Biochemist: The target is an ApaG domain from Verrucomicrobiota: MPSLDAPHDKPHPFVYFITVVNESSEKVRIMGRKWVVREEGGEFTVVEGDGVVGQTPVIDPGADFSYNSYHVTAMAAEVNGSFFGTTATGQKVRIRIPGFKLEVPDWA

The starting minibinder is: MPSDDVRFKVKLRVFAVTFDPETGEVRFHEVVNQVLRVRLPGEEERESEVVPEPPSEAERERIAAAIAEVLREILAAQ

The two are predicted to dock like this:
Amino acid sequence: MPSLDAPHDKPHPFVYFITVVNESSEKVRIMGRKWVVREEGGEFTVVEGDGVVGQTPVIDPGADFSYNSYHVTAMAAEVNGSFFGTTATGQKVRIRIPGFKLEVPDWA
Amino acid sequence: MPSDDVRFKVKLRVFAVTFDPETGEVRFHEVVNQVLRVRLPGEEERESEVVPEPPSEAERERIAAAIAEVLREILAAQ
């Protein structure tokens, strides 16, 4: 889910395209996500909740799920995120995404 | 010992986007192009491509359409 609770002085949209590929031998259902966006000025936003883009997709072994979303910032930022899911046997899993940077282009 | 049976690959592309409301011009710049491998429980393995390639023309069209939809959503929320 994109964050829309920011003040109108956040003029920098970033659009994410994400594909999660299941390389395991079990089905996994993606149940939720958590994203932490830390801006250079020290502010941060946490976007978390059930599902991804309103869905809880089941990803079969060897299959994938793709979606896009967006976030708007006032400044350059660092992002950390996770997906949460369950296997076919009911075991909980966390897919942790190492941090990446949202850099504002000079012409923006 | 954790099973190697539970593994994921995550592909991530992120674009910084601007919109000029006077001309209608949309500009975007790819700021992230990564492929990551993640093993469970709790361990991760990062696999970076040497140099990201620009998207194909068809891929750029799909990206542009998705970005335009997102921009309309943002503007409608004002």

Every structure and binding outcome here is computed, not measured.

Would K9D+V31M tighten or loosen the grip on the target?

Structural biologist: Loosen it, by prediction. Binder Asp9 keeps lysine's backbone hydrogen bond to target Val21 but puts a negative charge beside target Glu23, which loses its salt bridge to binder Arg37. Repulsion is a plausible cause, though binder residue 31 also trades target Phe14 for Glu103. The starting design stays as the parent, our best so far.

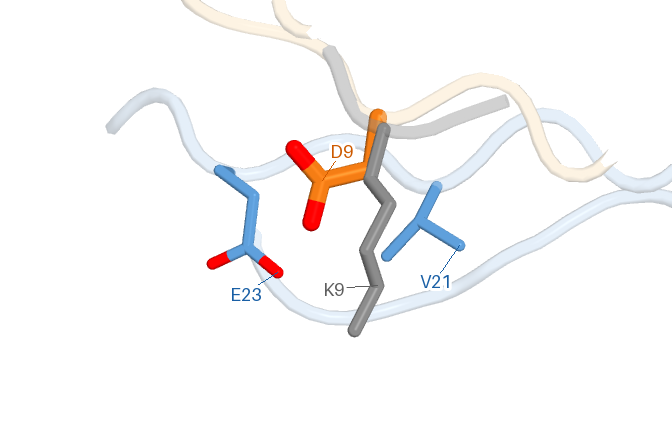
K9D beside target Val21 and Glu23, with the old side chain gray, the new one orange and target residues blue. In every panel, a dashed line is a polar contact in that particular model; the description keeps to bonds found in a majority of the models.

Biochemist: I need a binder at least as good as the parent. Does V14F+R27V+R37N clear that bar?

Structural biologist: Yes, it is predicted to match the parent, though a tie isn't carried forward. The new ring at binder position 14 keeps target Tyr16 and exchanges target Phe14 for Phe100 and Leu102. Replacing the arginines removes the salt bridge to target Glu23 and a glancing contact with target Trp107. Gains and losses may cancel.

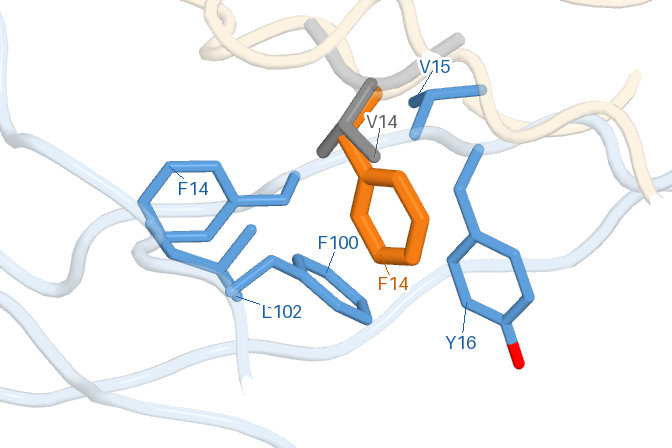
V14F among target Phe14, Tyr16, Phe100 and Leu102.

Biochemist: What consequence does K11T+V14I+T18V have for binding?

Structural biologist: Essentially none is predicted. Binder Ile14 retains valine's contacts and adds target Phe100 and Leu102. Binder Thr11 keeps the backbone bond to target Thr19 but loses lysine's packing there, while binder Val18 meets the same partners as threonine. Reaching more hydrophobic surface brings no net benefit here.

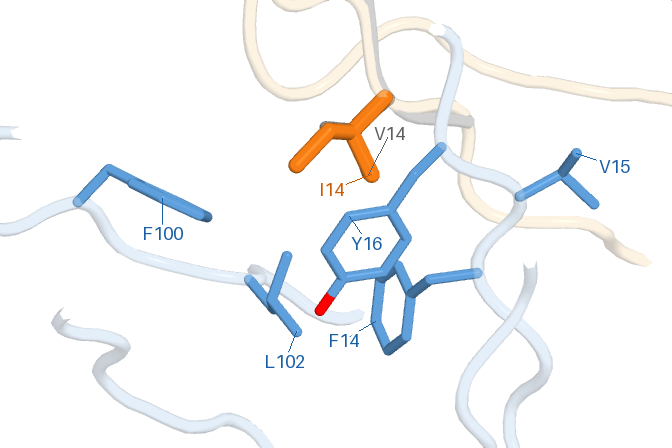
V14I with target Phe14, Tyr16, Phe100 and Leu102.

Biochemist: Verdict on L12Q+R27E+V32G?

Structural biologist: Severely detrimental in the prediction, with no reliable bound arrangement. The parent's Leu12 rests against target Ile18 and Phe100, and its Val32 also covers that phenylalanine, while its Arg27 only grazes the target. Stripping hydrophobic cover could be responsible, and glycine may destabilize the binder's second strand, but no swap is isolated.

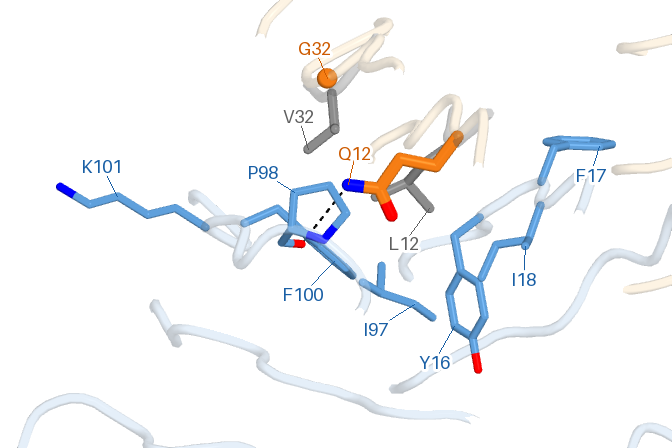
L12Q+V32G near target Ile18, Ile97 and Phe100.

Biochemist: Is the R13W+V14L+E44D mutant a poorer binder than the parent?

Structural biologist: Yes, it is predicted to be poorer. Yet binder Trp13 adds packing on target Phe17 while keeping the backbone bond, and binder Leu14 adds target Phe100 and Leu102. Binder residue 44 has no lasting partner either way. The contacts don't explain the decline.

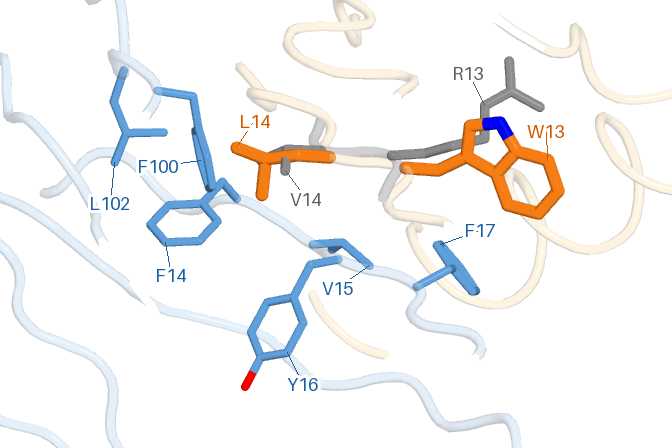
R13W+V14L with target Tyr16, Phe17, Phe100 and Leu102.

Biochemist: Would V10H+V14M tighten or loosen the grip?

Structural biologist: Loosen it greatly, according to the prediction, which can no longer place the binder with confidence. The parent's Val10 lies against target Ile97, and its Val14 against target Phe14 and Tyr16. A larger, polar histidine may fit that first hydrophobic spot badly, although methionine could contribute.

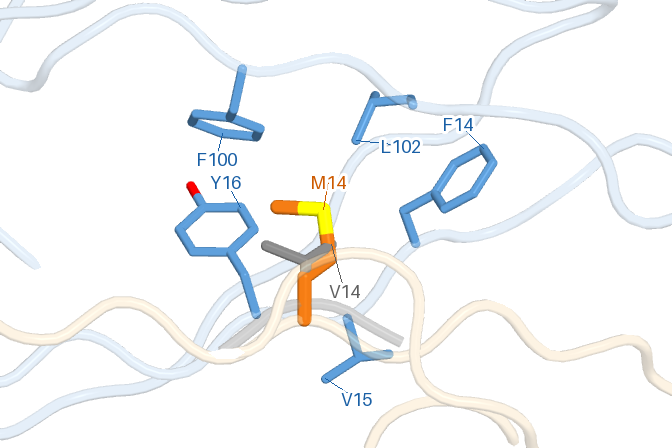
V14M amid target Phe14, Tyr16, Phe100 and Leu102.

Biochemist: Does F8L+H29E at least equal the parent?

Structural biologist: Yes, it surpasses it in predicted binding and becomes the new parent. On the binder's first strand, Leu8 keeps target Asn22 and Ile95 but gives up target Val28. On its second, Glu29 packs against target Pro105 and Trp107, which histidine only brushes, and hydrogen-bonds to the tryptophan. Carboxylate is a good acceptor, so that bond may help, but either swap could supply the gain.

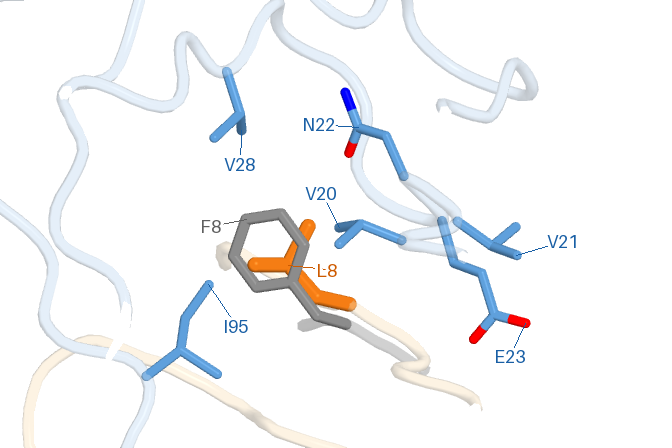
F8L beside target Asn22, Val28 and Ile95.

Biochemist: What does D4R+T18R+E29Q do to binding?

Structural biologist: Computed binding is about unchanged. Binder Gln29 keeps glutamate's packing but loses the hydrogen bond to target Trp107. Binder Arg18 bonds to that tryptophan's backbone while letting go of target Ala108, and Arg4, in a binder loop, settles against target Glu26. One hydrogen bond may compensate for the other.

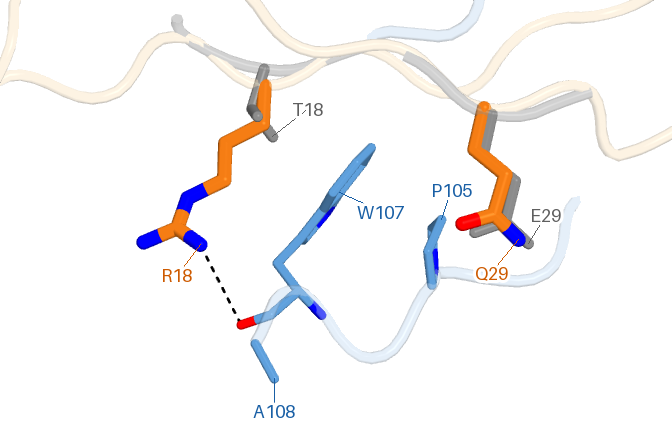
T18R+E29Q around target Pro105, Trp107 and Ala108.

Biochemist: Your verdict on D4S+I74L?

Structural biologist: Neutral, as modelled. Binder Ser4 skims target Glu26 and Gln91, as aspartate does. On the binder's helix, Leu74 covers target Pro13 and Tyr70 just like isoleucine, which has the same size and similar chemistry.

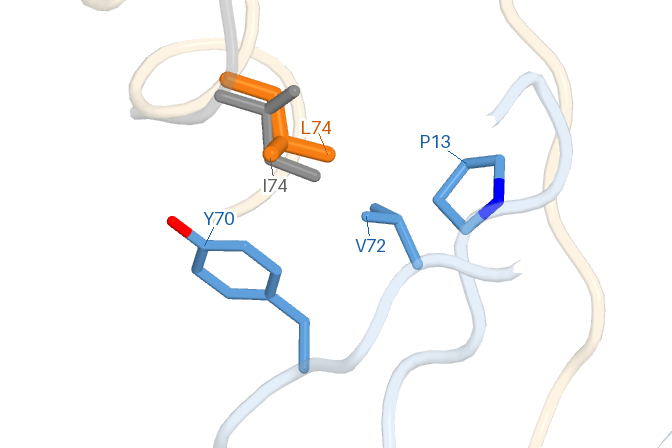
I74L with target Pro13, Tyr70 and Val72.

Biochemist: Does the L40I+E45T mutant bind more poorly than the parent?

Structural biologist: No, it is expected to be equivalent. Binder Ile40 preserves leucine's hydrophobic contact with target Val93. On the binder's third strand, Thr45 loses glutamate's packing on target Arg96 and the hydrogen bond to its backbone, suggesting that link is dispensable.

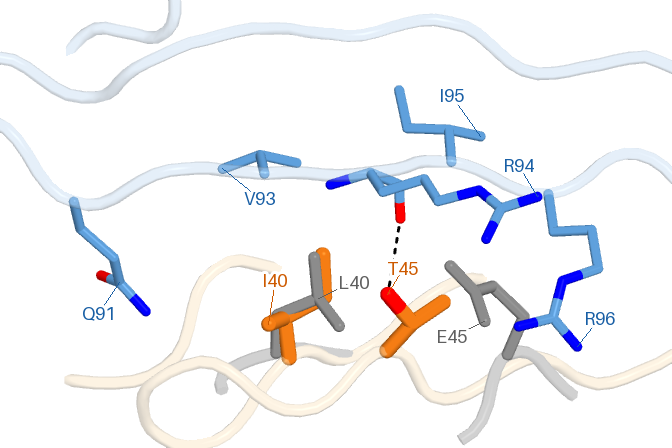
L40I+E45T near target Val93 and Arg96.

Biochemist: Would L8R+F28L+E73M make the grip tighter or looser?

Structural biologist: Far looser in the prediction, and the binder shifts position. Binder Arg8 abandons target Asn22 and Ile95 and makes only faint contacts nearby. Binder Leu28 loses a marginal contact with target Trp107, while binder Met73 sits more fully against target Tyr70. I suspect the charge in leucine's largely hydrophobic site, though the swaps aren't separated.

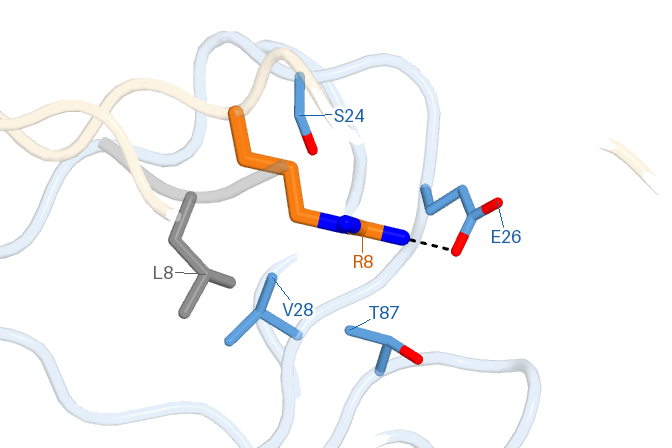
L8R near target Ser24, Glu26, Val28 and Thr87, with the old binder laid onto the new pose.

Biochemist: I still need something as good as the parent. Does V6I+K9R+Q34M qualify?

Structural biologist: Yes, it is a predicted match. Binder Arg9 adds a salt bridge to target Glu23, and binder Met34 turns a light touch on target Phe100 into packing. Binder residue 6 moves from target Val93 to Glu26 and Thr87. Despite the attractive chemistry, the parent stays.

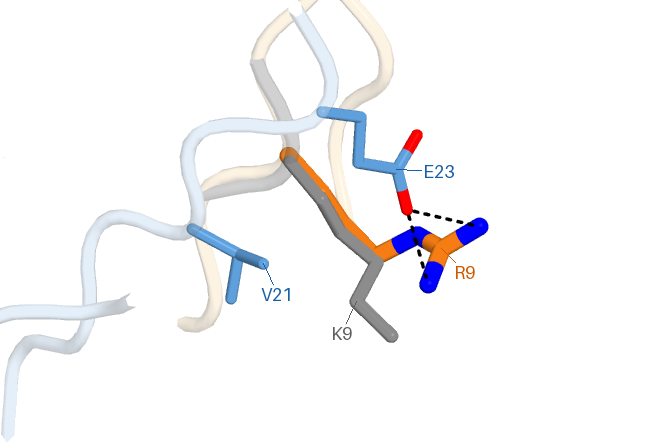
K9R beside target Val21 and Glu23.

Biochemist: What consequence does K9R+T18R+P41L have?

Structural biologist: None to speak of in computed binding. Binder Arg9 again pairs with target Glu23, binder Arg18 keeps target Trp107 but drops Ala108, and binder loop residue 41 stays out of the interface. In neither mutant does that salt bridge come with a net gain, perhaps because pairing charges costs them their hydration.

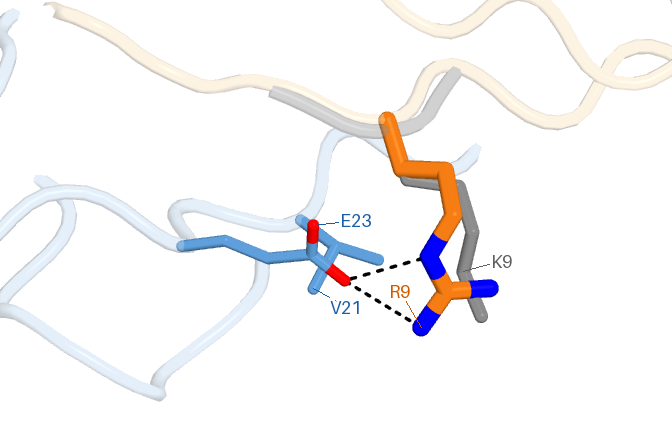
K9R with target Val21 and Glu23.

Biochemist: Verdict on R27K+L36I?

Structural biologist: Predicted neutral. Both swaps conserve chemistry and partners: binder Lys27 lies on target Trp107, and binder Ile36 on target Ile97 and Pro98. Target Glu23 switches its salt bridge from binder Arg37 to binder Lys9.

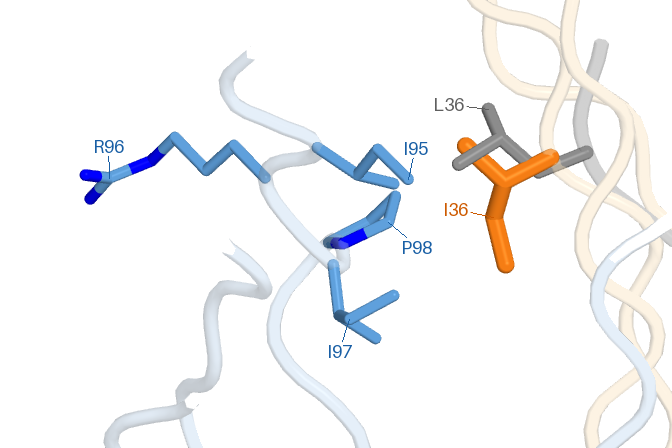
L36I next to target Ile97 and Pro98.

Biochemist: Is K9T+V17A+P21E a poorer binder than the parent?

Structural biologist: No, it is predicted to be better, and it becomes the parent. Binder Thr9 keeps lysine's contacts with target Val21 and hydrogen-bonds to target Glu23; its branched shape also suits a strand. Binder Ala17 loses packing on target Val15 but retains the backbone bond to target Pro13, and the binder's helix gains contacts with target Pro13 and Val72. Binder loop residue 21 has no stable contact before or after. Threonine or the helix's fit may explain it, but the credit belongs to the set.

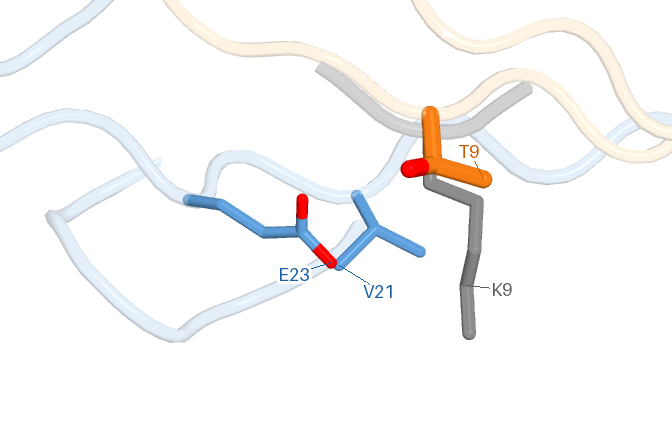
K9T alongside target Val21 and Glu23.

Biochemist: Would A16M+F28V+L40V tighten or loosen the grip?

Structural biologist: Loosen it, as modelled. Binder Met16 keeps target Phe14 and Pro105 and reaches target His12 and Ala108, but loses alanine's contact with target Trp107. Binder residues 28 and 40 shrink without changing partners. Methionine may be too long to let the tryptophan nestle in, though the smaller valines could also matter.

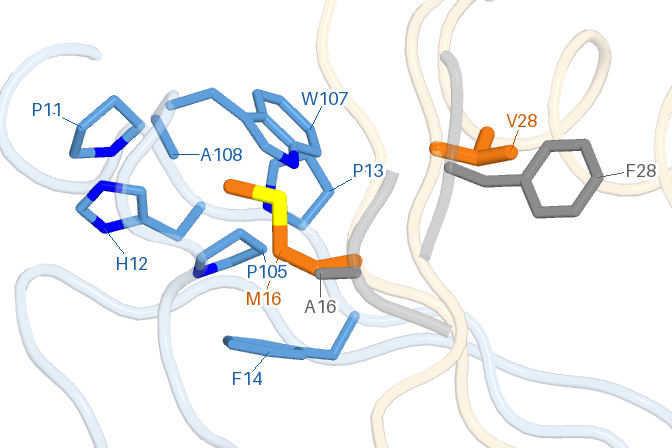
A16M+F28V among target His12, Phe14, Pro105 and Trp107.

Biochemist: Does R7I+L12Q+V70T clear the bar set by the parent?

Structural biologist: Yes, it draws level in the prediction. Binder Ile7 keeps the backbone bonds to target Glu23 and Ser24, and binder Thr70 keeps target Val15 and Tyr70. Binder Gln12 stays on target Phe100 while exchanging target Ile18 for Tyr16. So glutamine is tolerated here, which points toward V32G, R27E or the combination in the earlier L12Q mutant, although the parents differ.

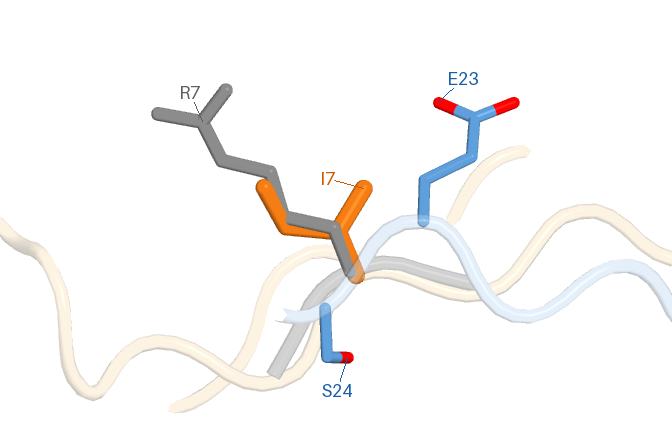
R7I beside target Glu23 and Ser24.

Biochemist: How does L8P+K11E+A16S affect binding?

Structural biologist: Predicted binding becomes much weaker. Binder Pro8 loses target Asn22 and scarcely reaches target Ile95, and neighbouring binder Arg7 loses its bonds to target Ser24. Proline lacks an amide hydrogen and constrains the backbone, so it plausibly distorts this end of the strand. Binder Glu11 retains lysine's contacts, but binder Ser16 loses target Trp107 and may share the blame.

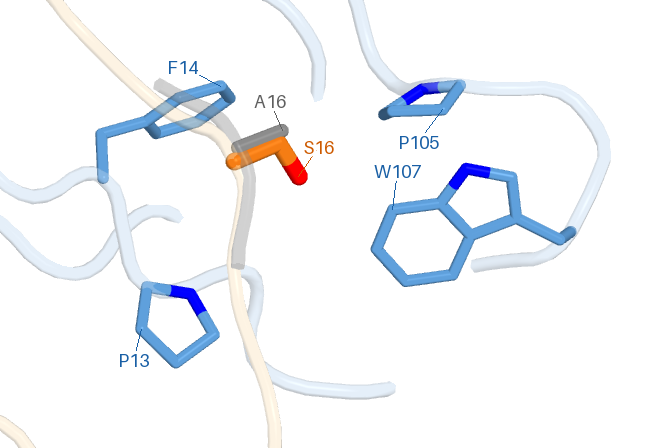
A16S with target Phe14, Pro105 and Trp107.

Biochemist: Which design comes out best overall?

Structural biologist: The one carrying F8L+H29E and K9T+V17A+P21E. It is predicted to bind far better than the start, with a confidently modelled interface: MPSDDVRLTVKLRVFAATFDEETGEVRFEEVVNQVLRVRLPGEEERESEVVPEPPSEAERERIAAAIAEVLREILAAQ

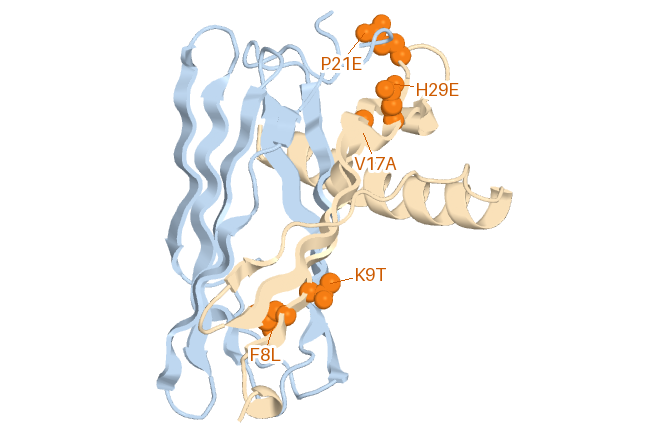
The whole final complex, with the target pale blue, the binder pale orange and side chains that differ from the start as orange spheres.

Biochemist: So what does this target want from a binder?

Structural biologist: The predictions favor a strand, binder residues 7 to 17, whose alternating residues make backbone hydrogen bonds along the target from Ser24 to Pro13. Between them, they favor modest hydrophobic side chains: binder Leu8 on target Ile95, binder Val10 on target Ile97, binder Leu12 on target Phe100, and binder Val14 on target Phe14 and Tyr16. Binder position 12 can accept glutamine, no mutant enlarging position 14 comes out ahead, and alanine looks preferable at 16.

For polar contacts, they favor binder Thr9 beside target Glu23 and binder Glu29 beside target Trp107. Hydrophobic support comes from binder Val32, Leu36 and Leu40 on target Phe100, Ile97 and Val93 respectively, and from the binder's helix over target Val15, Phe17 and Tyr70.

On the binder, they argue against arginine or proline at 8, aspartate at 9, histidine at 10 and glycine at 32. Each of those preferences is an inference, because every swap comes with others.